Nanobody design against a Chitinophaga DUF2442 protein

The target was a DUF2442 domain-containing protein from Chitinophaga, possibly a single domain of it. The modelled site spanned several strands, a loop, the end of a helix and the C-terminal tail.

Target sequence: MKVEQYLIRVTYQGISREIPVKIEFKGEEHKISVDLDGTEICYERDEHDGLRAINHLEDFDPELLYRVGKGILERRP

Starting binder, a 115-residue nanobody (VHH): QLQLVESGGGLVQAGGSMRLSCAASRNIGSYVVGWHRQAPGKQRELVAKILIDLTDYADSVKGRFTISRDNTKNTVYLQMNSLKVEDTAVYYCAALSISTDELYWGQGTQVTVSS

Here is the predicted structure of the unmutated complex.
Amino acid sequence: MKVEQYLIRVTYQGISREIPVKIEFKGEEHKISVDLDGTEICYERDEHDGLRAINHLEDFDPELLYRVGKGILERRP
Amino acid sequence: QLQLVESGGGLVQAGGSMRLSCAASRNIGSYVVGWHRQAPGKQRELVAKILIDLTDYADSVKGRFTISRDNTKNTVYLQMNSLKVEDTAVYYCAALSISTDELYWGQGTQVTVSS
Repeated sequence: MKVEQYLIRVTYQGISREIPVKIEFKGEEHKISVDLDGTEICYERDEHDGLRAINHLEDFDPELLYRVGKGILERRP
Repeated sequence: QLQLVESGGGLVQAGGSMRLSCAASRNIGSYVVGWHRQAPGKQRELVAKILIDLTDYADSVKGRFTISRDNTKNTVYLQMNSLKVEDTAVYYCAALSISTDELYWGQGTQVTVSS
């Protein structure tokens, strides 16, 4: 199993914050998660070539979770 | 420490197709890999990227270009269909290590689309 960790910068309600992202690789499978205020939130691919949070949905503003999902995908080579 | 070599470029008629390859010297399965292009007199632009199986495309190429990878060959591809004269550019492969932020570039391959 290989784990990659990196930071993303997300702007929400006019405030920028750095959020840790973790991608775990298990053979052909992968798990994407973020650490948001000490809470691990998992993300999965949606039908629109984006990511959506799948846990802790009632614990965080949906707009924040949406912006985090967009940030995970914005790493550019 | 990581070498990227592009191939597959050349001359093609408008409306045609071409597949570019980016061969890596070692496993790049955990890298963000992308194709950039630079037309004469223009800035380099990202046209497609892939992380795992998550892909993203520039608006100008959506529906025409497809990025894919074959990790058994350490190779990333760009399938270009319905080519237009405006797609003429040098195409560069780039790979970013997400954990170290190290960025690697190939030397580029010329794609020329004639009318």

All structures and binding outcomes here were computed, not measured. Residues are numbered sequentially along each chain, not by an antibody scheme. Each round made changes to the binder ranked best so far, called the working design.

Round 1. Ser99→Arg + Asp101→Pro altered CDR3 of the starting binder, which had no reliable placement on the target and so no assignable contacts. Upon these changes, the complex was predicted to form less readily. The variant could not be placed either, leaving the loss unexplained.

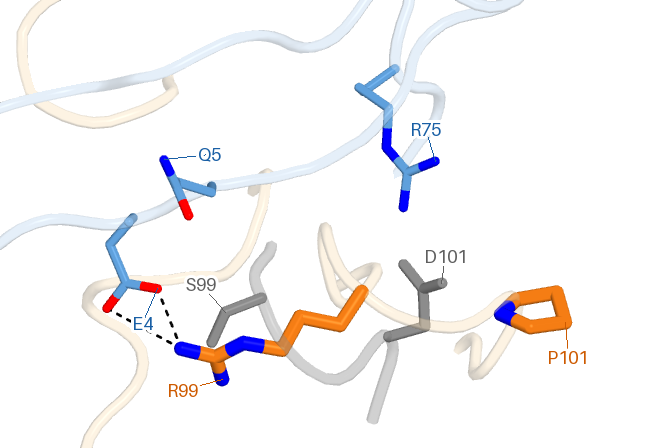
Ser99→Arg + Asp101→Pro, with old side chains gray, new ones orange, and target Glu4, Gln5 and Arg75 blue. In every panel, a dashed line is a polar contact in that particular model; the text goes by what most predictions agree on, which may be fewer bonds.

Round 2. Val32→Ile + Ile52→Thr enlarged a CDR1 side chain and made one in CDR2 more polar; neither had known partners. Per the model, the pair probably impaired recognition of the target. The binding geometry stayed uncertain, and neither change could be singled out.

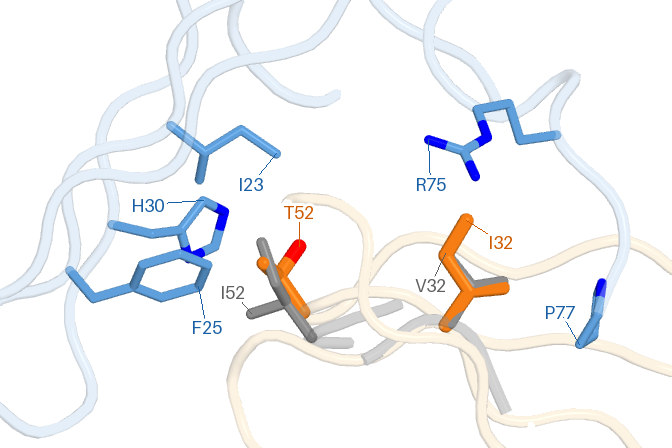
Val32→Ile + Ile52→Thr with target Ile23, Phe25, His30, Arg75 and Pro77.

Round 3. Ile52→Asn + Ser99→Tyr put an amide in CDR2 and an aromatic ring in CDR3, again at positions without established contacts. In a word, the prediction was worse. No dependable structure emerged to explain it, and the starting binder remained the working design.

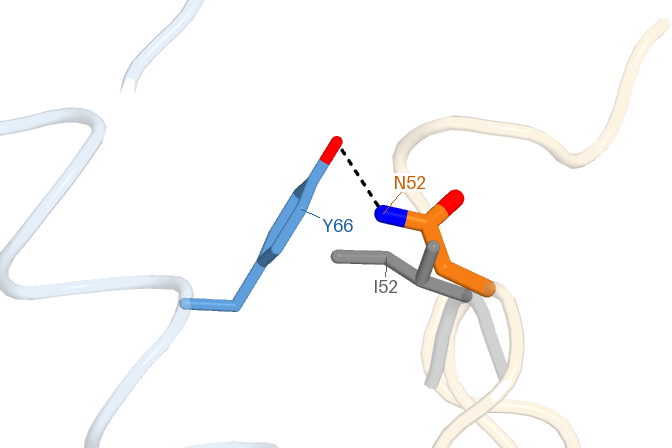
Ile52→Asn with target Tyr66, the old binder superimposed on the new pose.

Round 4. Gly29→Arg added a long, positively charged side chain to CDR1, where the glycine had no defined partner. With this change applied, predicted binding went up, and the variant became the working design. The complex could now be modelled with confidence: Arg29 lay against target Phe25 and hydrogen-bonded to the backbone of target Gly27 and Glu29. Reaching this loop, which glycine had no side chain to do, may have anchored the binder.

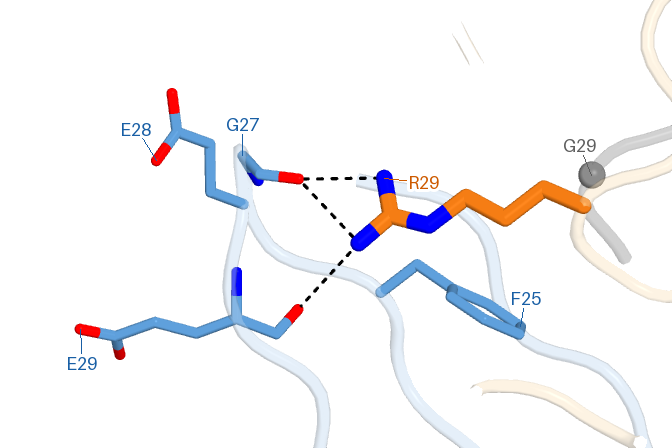
Gly29→Arg with target Phe25, Gly27, Glu28 and Glu29.

Round 5. Ile52→Asn, this time alone, replaced a CDR2 residue nestled among target Ile23, Phe25, His30 and Ile32. The computed outcome for engagement of the target was a large loss. The binder no longer had a clear placement, probably because a polar amide was poorly suited to this mostly hydrophobic patch.

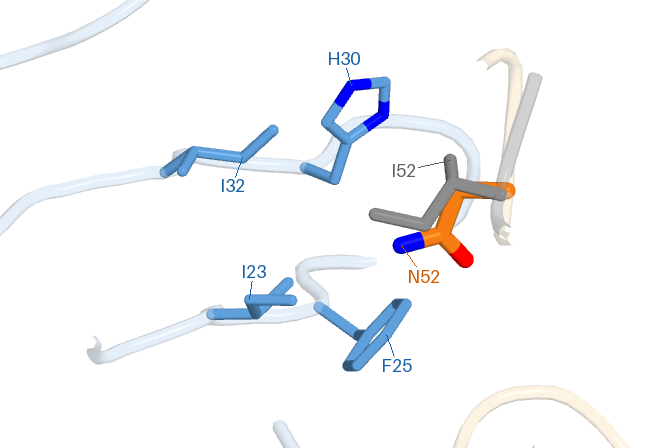
Ile52→Asn overlaid on the earlier pose, with target Ile23, Phe25, His30 and Ile32.

Round 6. Leu54→Tyr + Leu96→Gln replaced a CDR2 leucine touching target Arg45, Leu51 and Leu73, and a CDR3 leucine touching target Pro77. The pair was expected to weaken the complex. Tyr54 kept those partners and added target Ile32 and a hydrogen bond to target His30, but Gln96 only grazed target Arg76. Binder His36 and Lys49 also lost hydrogen bonds to the target's tail. A looser hold there may have outweighed the gains, though the changes were not tested separately.

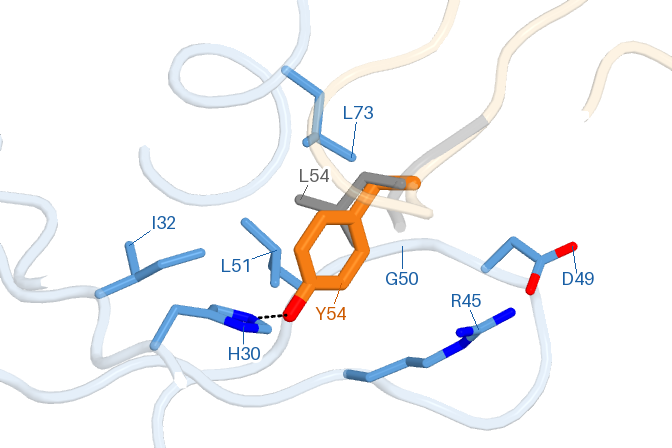
Leu54→Tyr with target His30, Ile32, Arg45, Leu51 and Leu73.

Round 7. Asp101→Tyr exchanged the CDR3 residue that formed a salt bridge with target Arg75. Upon this change, the modelled complex formed far less readily. No reliable arrangement remained, suggesting that a bulky, neutral ring could not stand in for the charge pair.

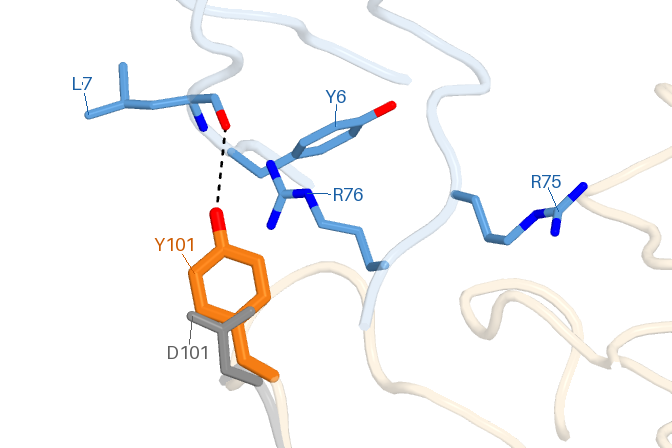
Asp101→Tyr with target Tyr6, Leu7, Arg75 and Arg76.

Round 8. Thr55→His altered a CDR2 residue in slight contact with target Asp49 and Leu73. Per the model, it probably left recognition of the target intact. His55 rested against target Asp49 and hydrogen-bonded to it, but the added contact brought no clear benefit, and the working design kept threonine.

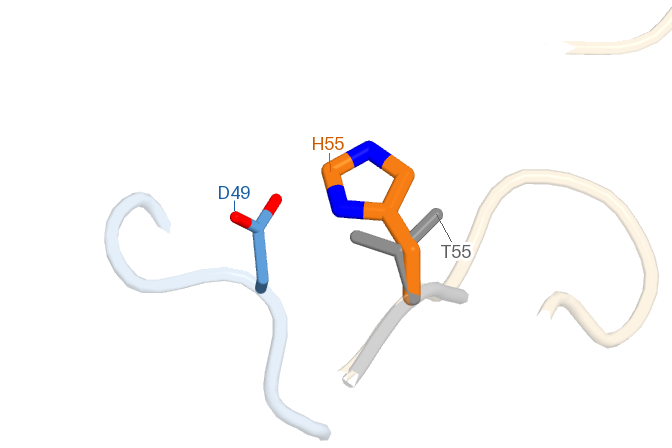
Thr55→His with target Asp49.

Round 9. Ser30→Trp + Ile52→Thr involved two loops. In CDR1, Ser30 had hydrogen-bonded to target Lys2 and Glu4 and touched Phe25, while Ile52 in CDR2 occupied the hydrophobic patch. The prediction, in short, was much worse. The variant could not be placed with confidence; crowding by tryptophan, lost hydrophobic contact at position 52, or both could have been responsible.

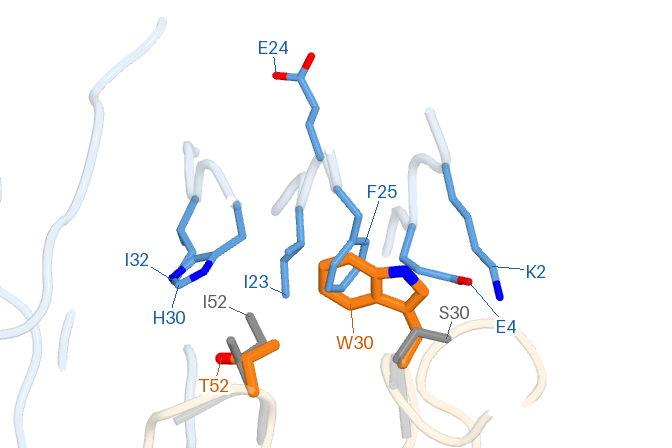
Ser30→Trp + Ile52→Thr overlaid on the earlier pose, with target Lys2, Glu4, Ile23, Phe25 and Ile32.

Round 10. Arg29→Leu + Thr55→Ile replaced the arginine on target Phe25 and the adjoining loop, and the threonine near target Asp49. With both applied, predicted binding fell sharply, and the geometry became uncertain. Leucine's side chain cannot hydrogen-bond to the loop backbone, a likely cause given round 4, although Ile55 may have contributed.

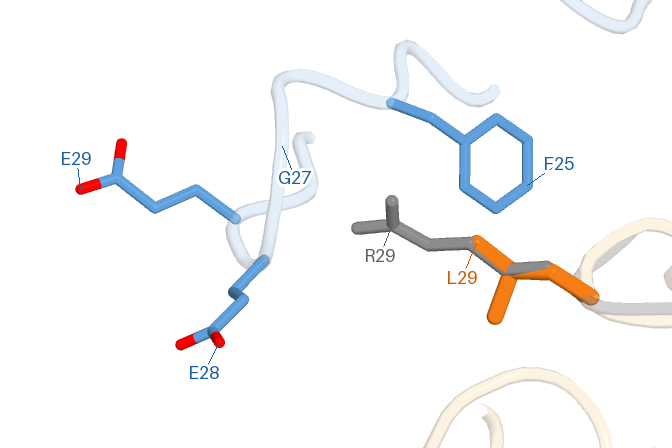
Arg29→Leu with target Phe25, Gly27, Glu28 and Glu29.

Round 11. Ile52→Phe put an aromatic ring where isoleucine had met target Ile23, Phe25, His30 and Ile32. The predicted outcome for engagement was a large loss, with no trustworthy placement. Taken with round 5, this suggested that the patch needed isoleucine's size and shape as well as its hydrophobicity.

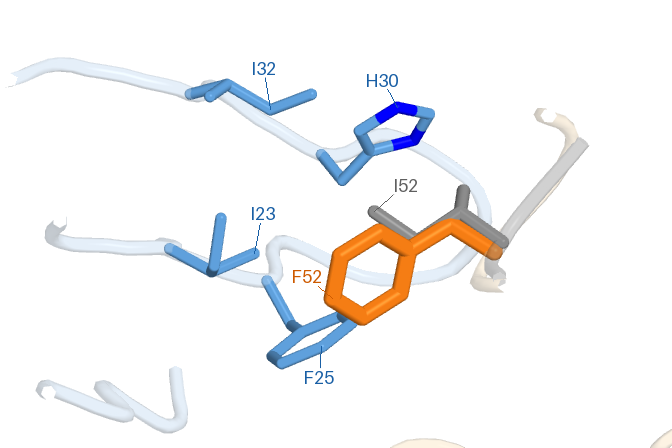
Ile52→Phe with target Ile23, Phe25, His30 and Ile32.

Round 12. Val33→Thr swapped a methyl for a hydroxyl in a CDR1 residue that only brushed target Pro77. The change was expected to weaken the complex. The binder's placement became doubtful, which so marginal a contact did not explain; valine may have supported the nanobody's own structure.

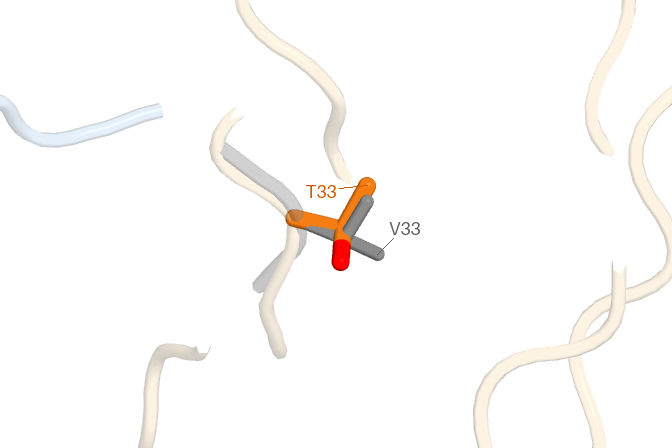
Val33→Thr, with no target residue near enough to be drawn.

Round 13. Leu54→Val shortened the CDR2 side chain lying against target Arg45, Leu51 and Leu73. Upon this change, the complex was predicted to form less readily. Val54 still met both target leucines but no longer Arg45, so leucine's extra reach appeared useful.

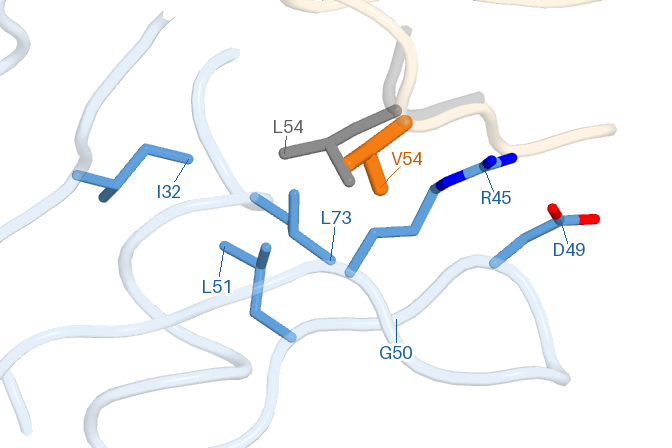
Leu54→Val with target Arg45, Leu51 and Leu73.

Round 14. Asp53→Tyr + Thr55→His changed two CDR2 residues, the first salt-bridged to target Arg45 and the second just reaching target Asp49 and Leu73. Per the model, the pair probably impaired recognition severely. New contacts could not be assigned. Since His55 alone had been neutral, the likelier cause was Tyr53, through lost charge or added bulk.

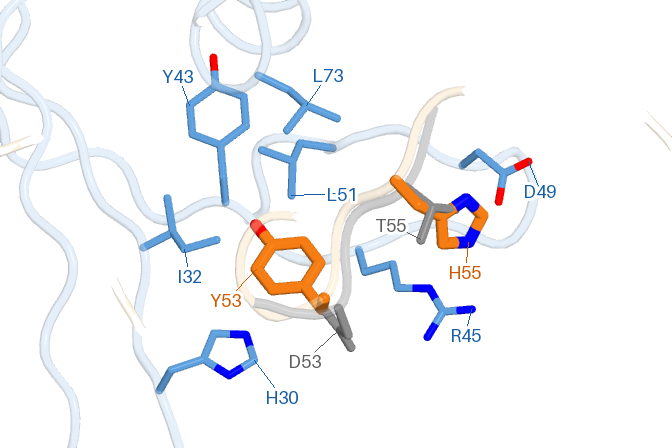
Asp53→Tyr + Thr55→His overlaid on the earlier pose, with target His30, Arg45, Asp49 and Leu73.

Round 15. Ser30→Pro + Val32→Pro placed two prolines in CDR1, where Ser30 had contacted target Lys2, Glu4 and Phe25, and Val32 had leaned on target Pro77. Summed up, the prediction was far worse. No convincing complex was found. Proline restricts the backbone and lacks serine's hydroxyl, so loop distortion and lost hydrogen bonds were both plausible.

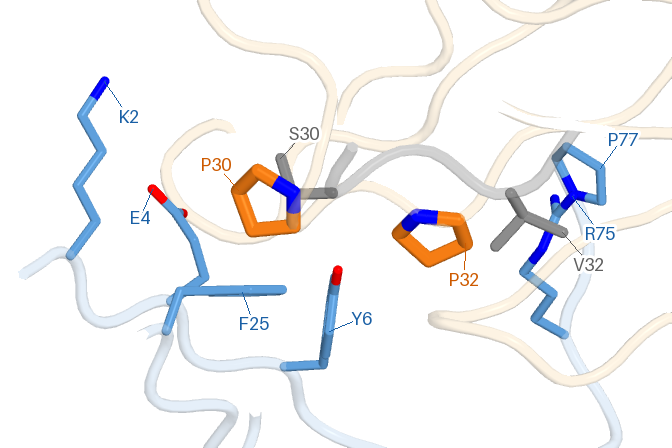
Ser30→Pro + Val32→Pro with target Lys2, Glu4, Phe25 and Pro77.

Round 16. Gly34→Arg + Asp53→Leu replaced a CDR1 glycine at the edge of target Pro77 and the aspartate paired with target Arg45. With these applied, computed binding dropped steeply, and the binder's position was unresolved. Arginine may have lacked room, and leucine could not form the salt bridge, but their effects could not be separated.

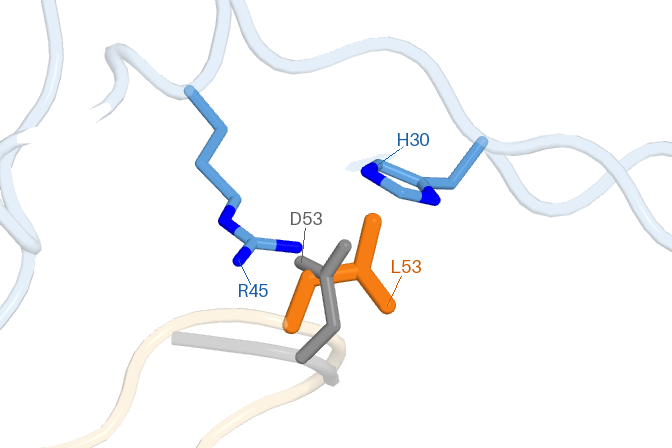
Asp53→Leu overlaid on the earlier pose, with target His30 and Arg45.

Round 17. Leu51→Ile + Ser97→Trp altered a CDR2 residue resting on target Leu73 and a CDR3 residue grazing target Arg75. The predicted outcome for engagement was a large improvement, and both changes entered the working design. Ile51 touched target Arg75 as well as Leu73. Trp97 hydrogen-bonded to target Glu4 and, through its own backbone, to Arg75. Elsewhere, binder Arg29 gained a hydrogen bond to the backbone of target Glu28 and binder Leu54 reached target Asp49 and Gly50, while binder Ser30 left target Phe25. The interface seemed to settle more closely, though neither change could be credited alone.

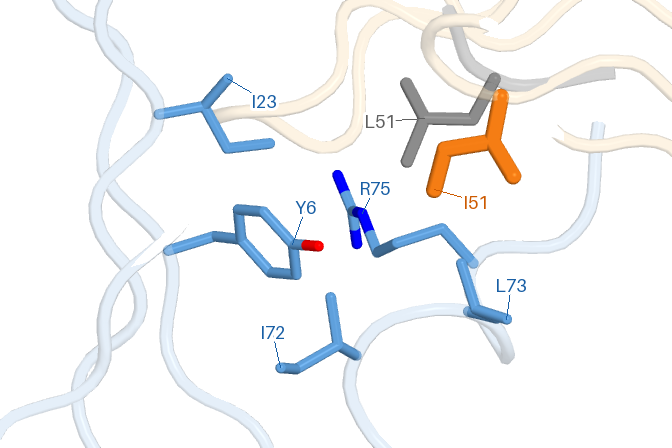
Leu51→Ile with target Tyr6, Ile23, Ile72, Leu73 and Arg75.

Round 18. Lys49→Ile replaced a CDR2 lysine that hydrogen-bonded to the backbone of target Leu73 and Arg75 and lay against Pro77. It was expected to weaken the complex greatly. No secure placement survived, probably because isoleucine's side chain could not donate hydrogen bonds to the carbonyls around the end of the target helix.

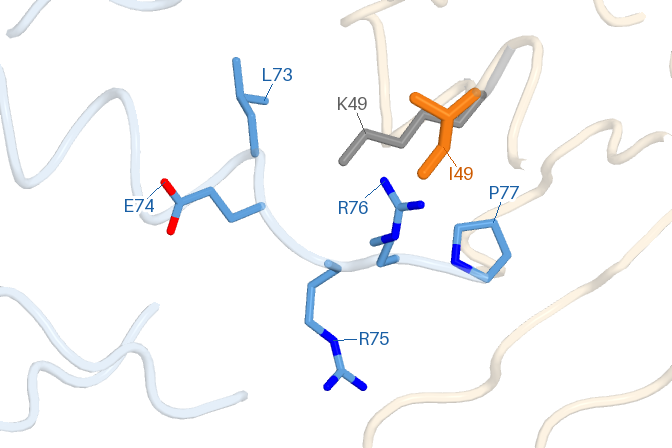
Lys49→Ile overlaid on the earlier pose, with target Leu73 through Pro77.

Round 19. Lys49→Trp + Asp53→His changed the same backbone-binding lysine, plus an aspartate that by now only skimmed target His30, Arg45 and Asp49. Upon these changes, the modelled complex formed far less readily. Trp49 lay against target Arg76 and Pro77 without lysine's hydrogen bonds, and His53 remained peripheral. Binder Leu46 gained contact with target Pro77, but binder Ile51, Leu54 and Thr55 each lost an interaction. As in round 18, the missing lysine bonds were a likely cause, although His53 was not tested alone.

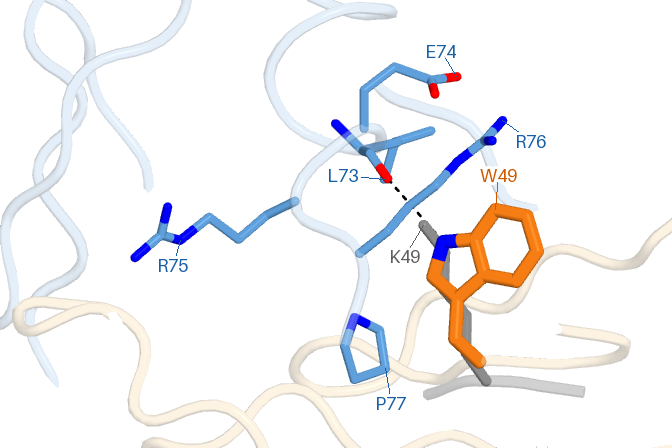
Lys49→Trp with target Leu73 through Pro77.

The best design overall came from round 17 and carried Gly29→Arg + Leu51→Ile + Ser97→Trp. It was predicted to bind far better than the start, with moderate confidence in the modelled interface.

Final sequence: QLQLVESGGGLVQAGGSMRLSCAASRNIRSYVVGWHRQAPGKQRELVAKIIIDLTDYADSVKGRFTISRDNTKNTVYLQMNSLKVEDTAVYYCAALWISTDELYWGQGTQVTVSS

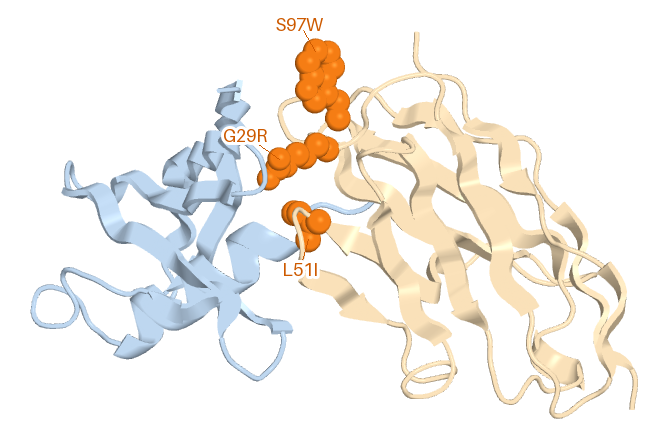
The whole final complex, with the target pale blue, the binder pale orange and side chains differing from the start as orange spheres.

The predictions favored a binder that held the target's loop, hydrophobic patch and tail together. For the loop, that meant a long hydrogen-bond donor, arginine, at binder position 29. For the patch around target Ile23 and Ile32, it meant branched, aliphatic Ile52, with binder Leu54 long enough to reach nearby target Arg45. At the tail, binder Lys49 bonded to the backbone, Asp101 paired with target Arg75, and binder Val32 and Leu96 gave target Pro77 nonpolar neighbors. Binder Ile51 and Trp97 were favored as a pair around target Arg75, and the small, polar binder Ser30 bonded to target Glu4.

The predictions disfavored a polar or aromatic residue at binder position 52, a shorter one at 54, threonine at 33, and hydrophobic or aromatic replacements for Lys49 or Asp101. Prolines in CDR1, bulky residues at 30 or 34 and replacements for Asp53 also fared poorly, though only combinations were tried. Position 55 tolerated histidine without predicted gain, so an added contact alone was not enough to improve a design.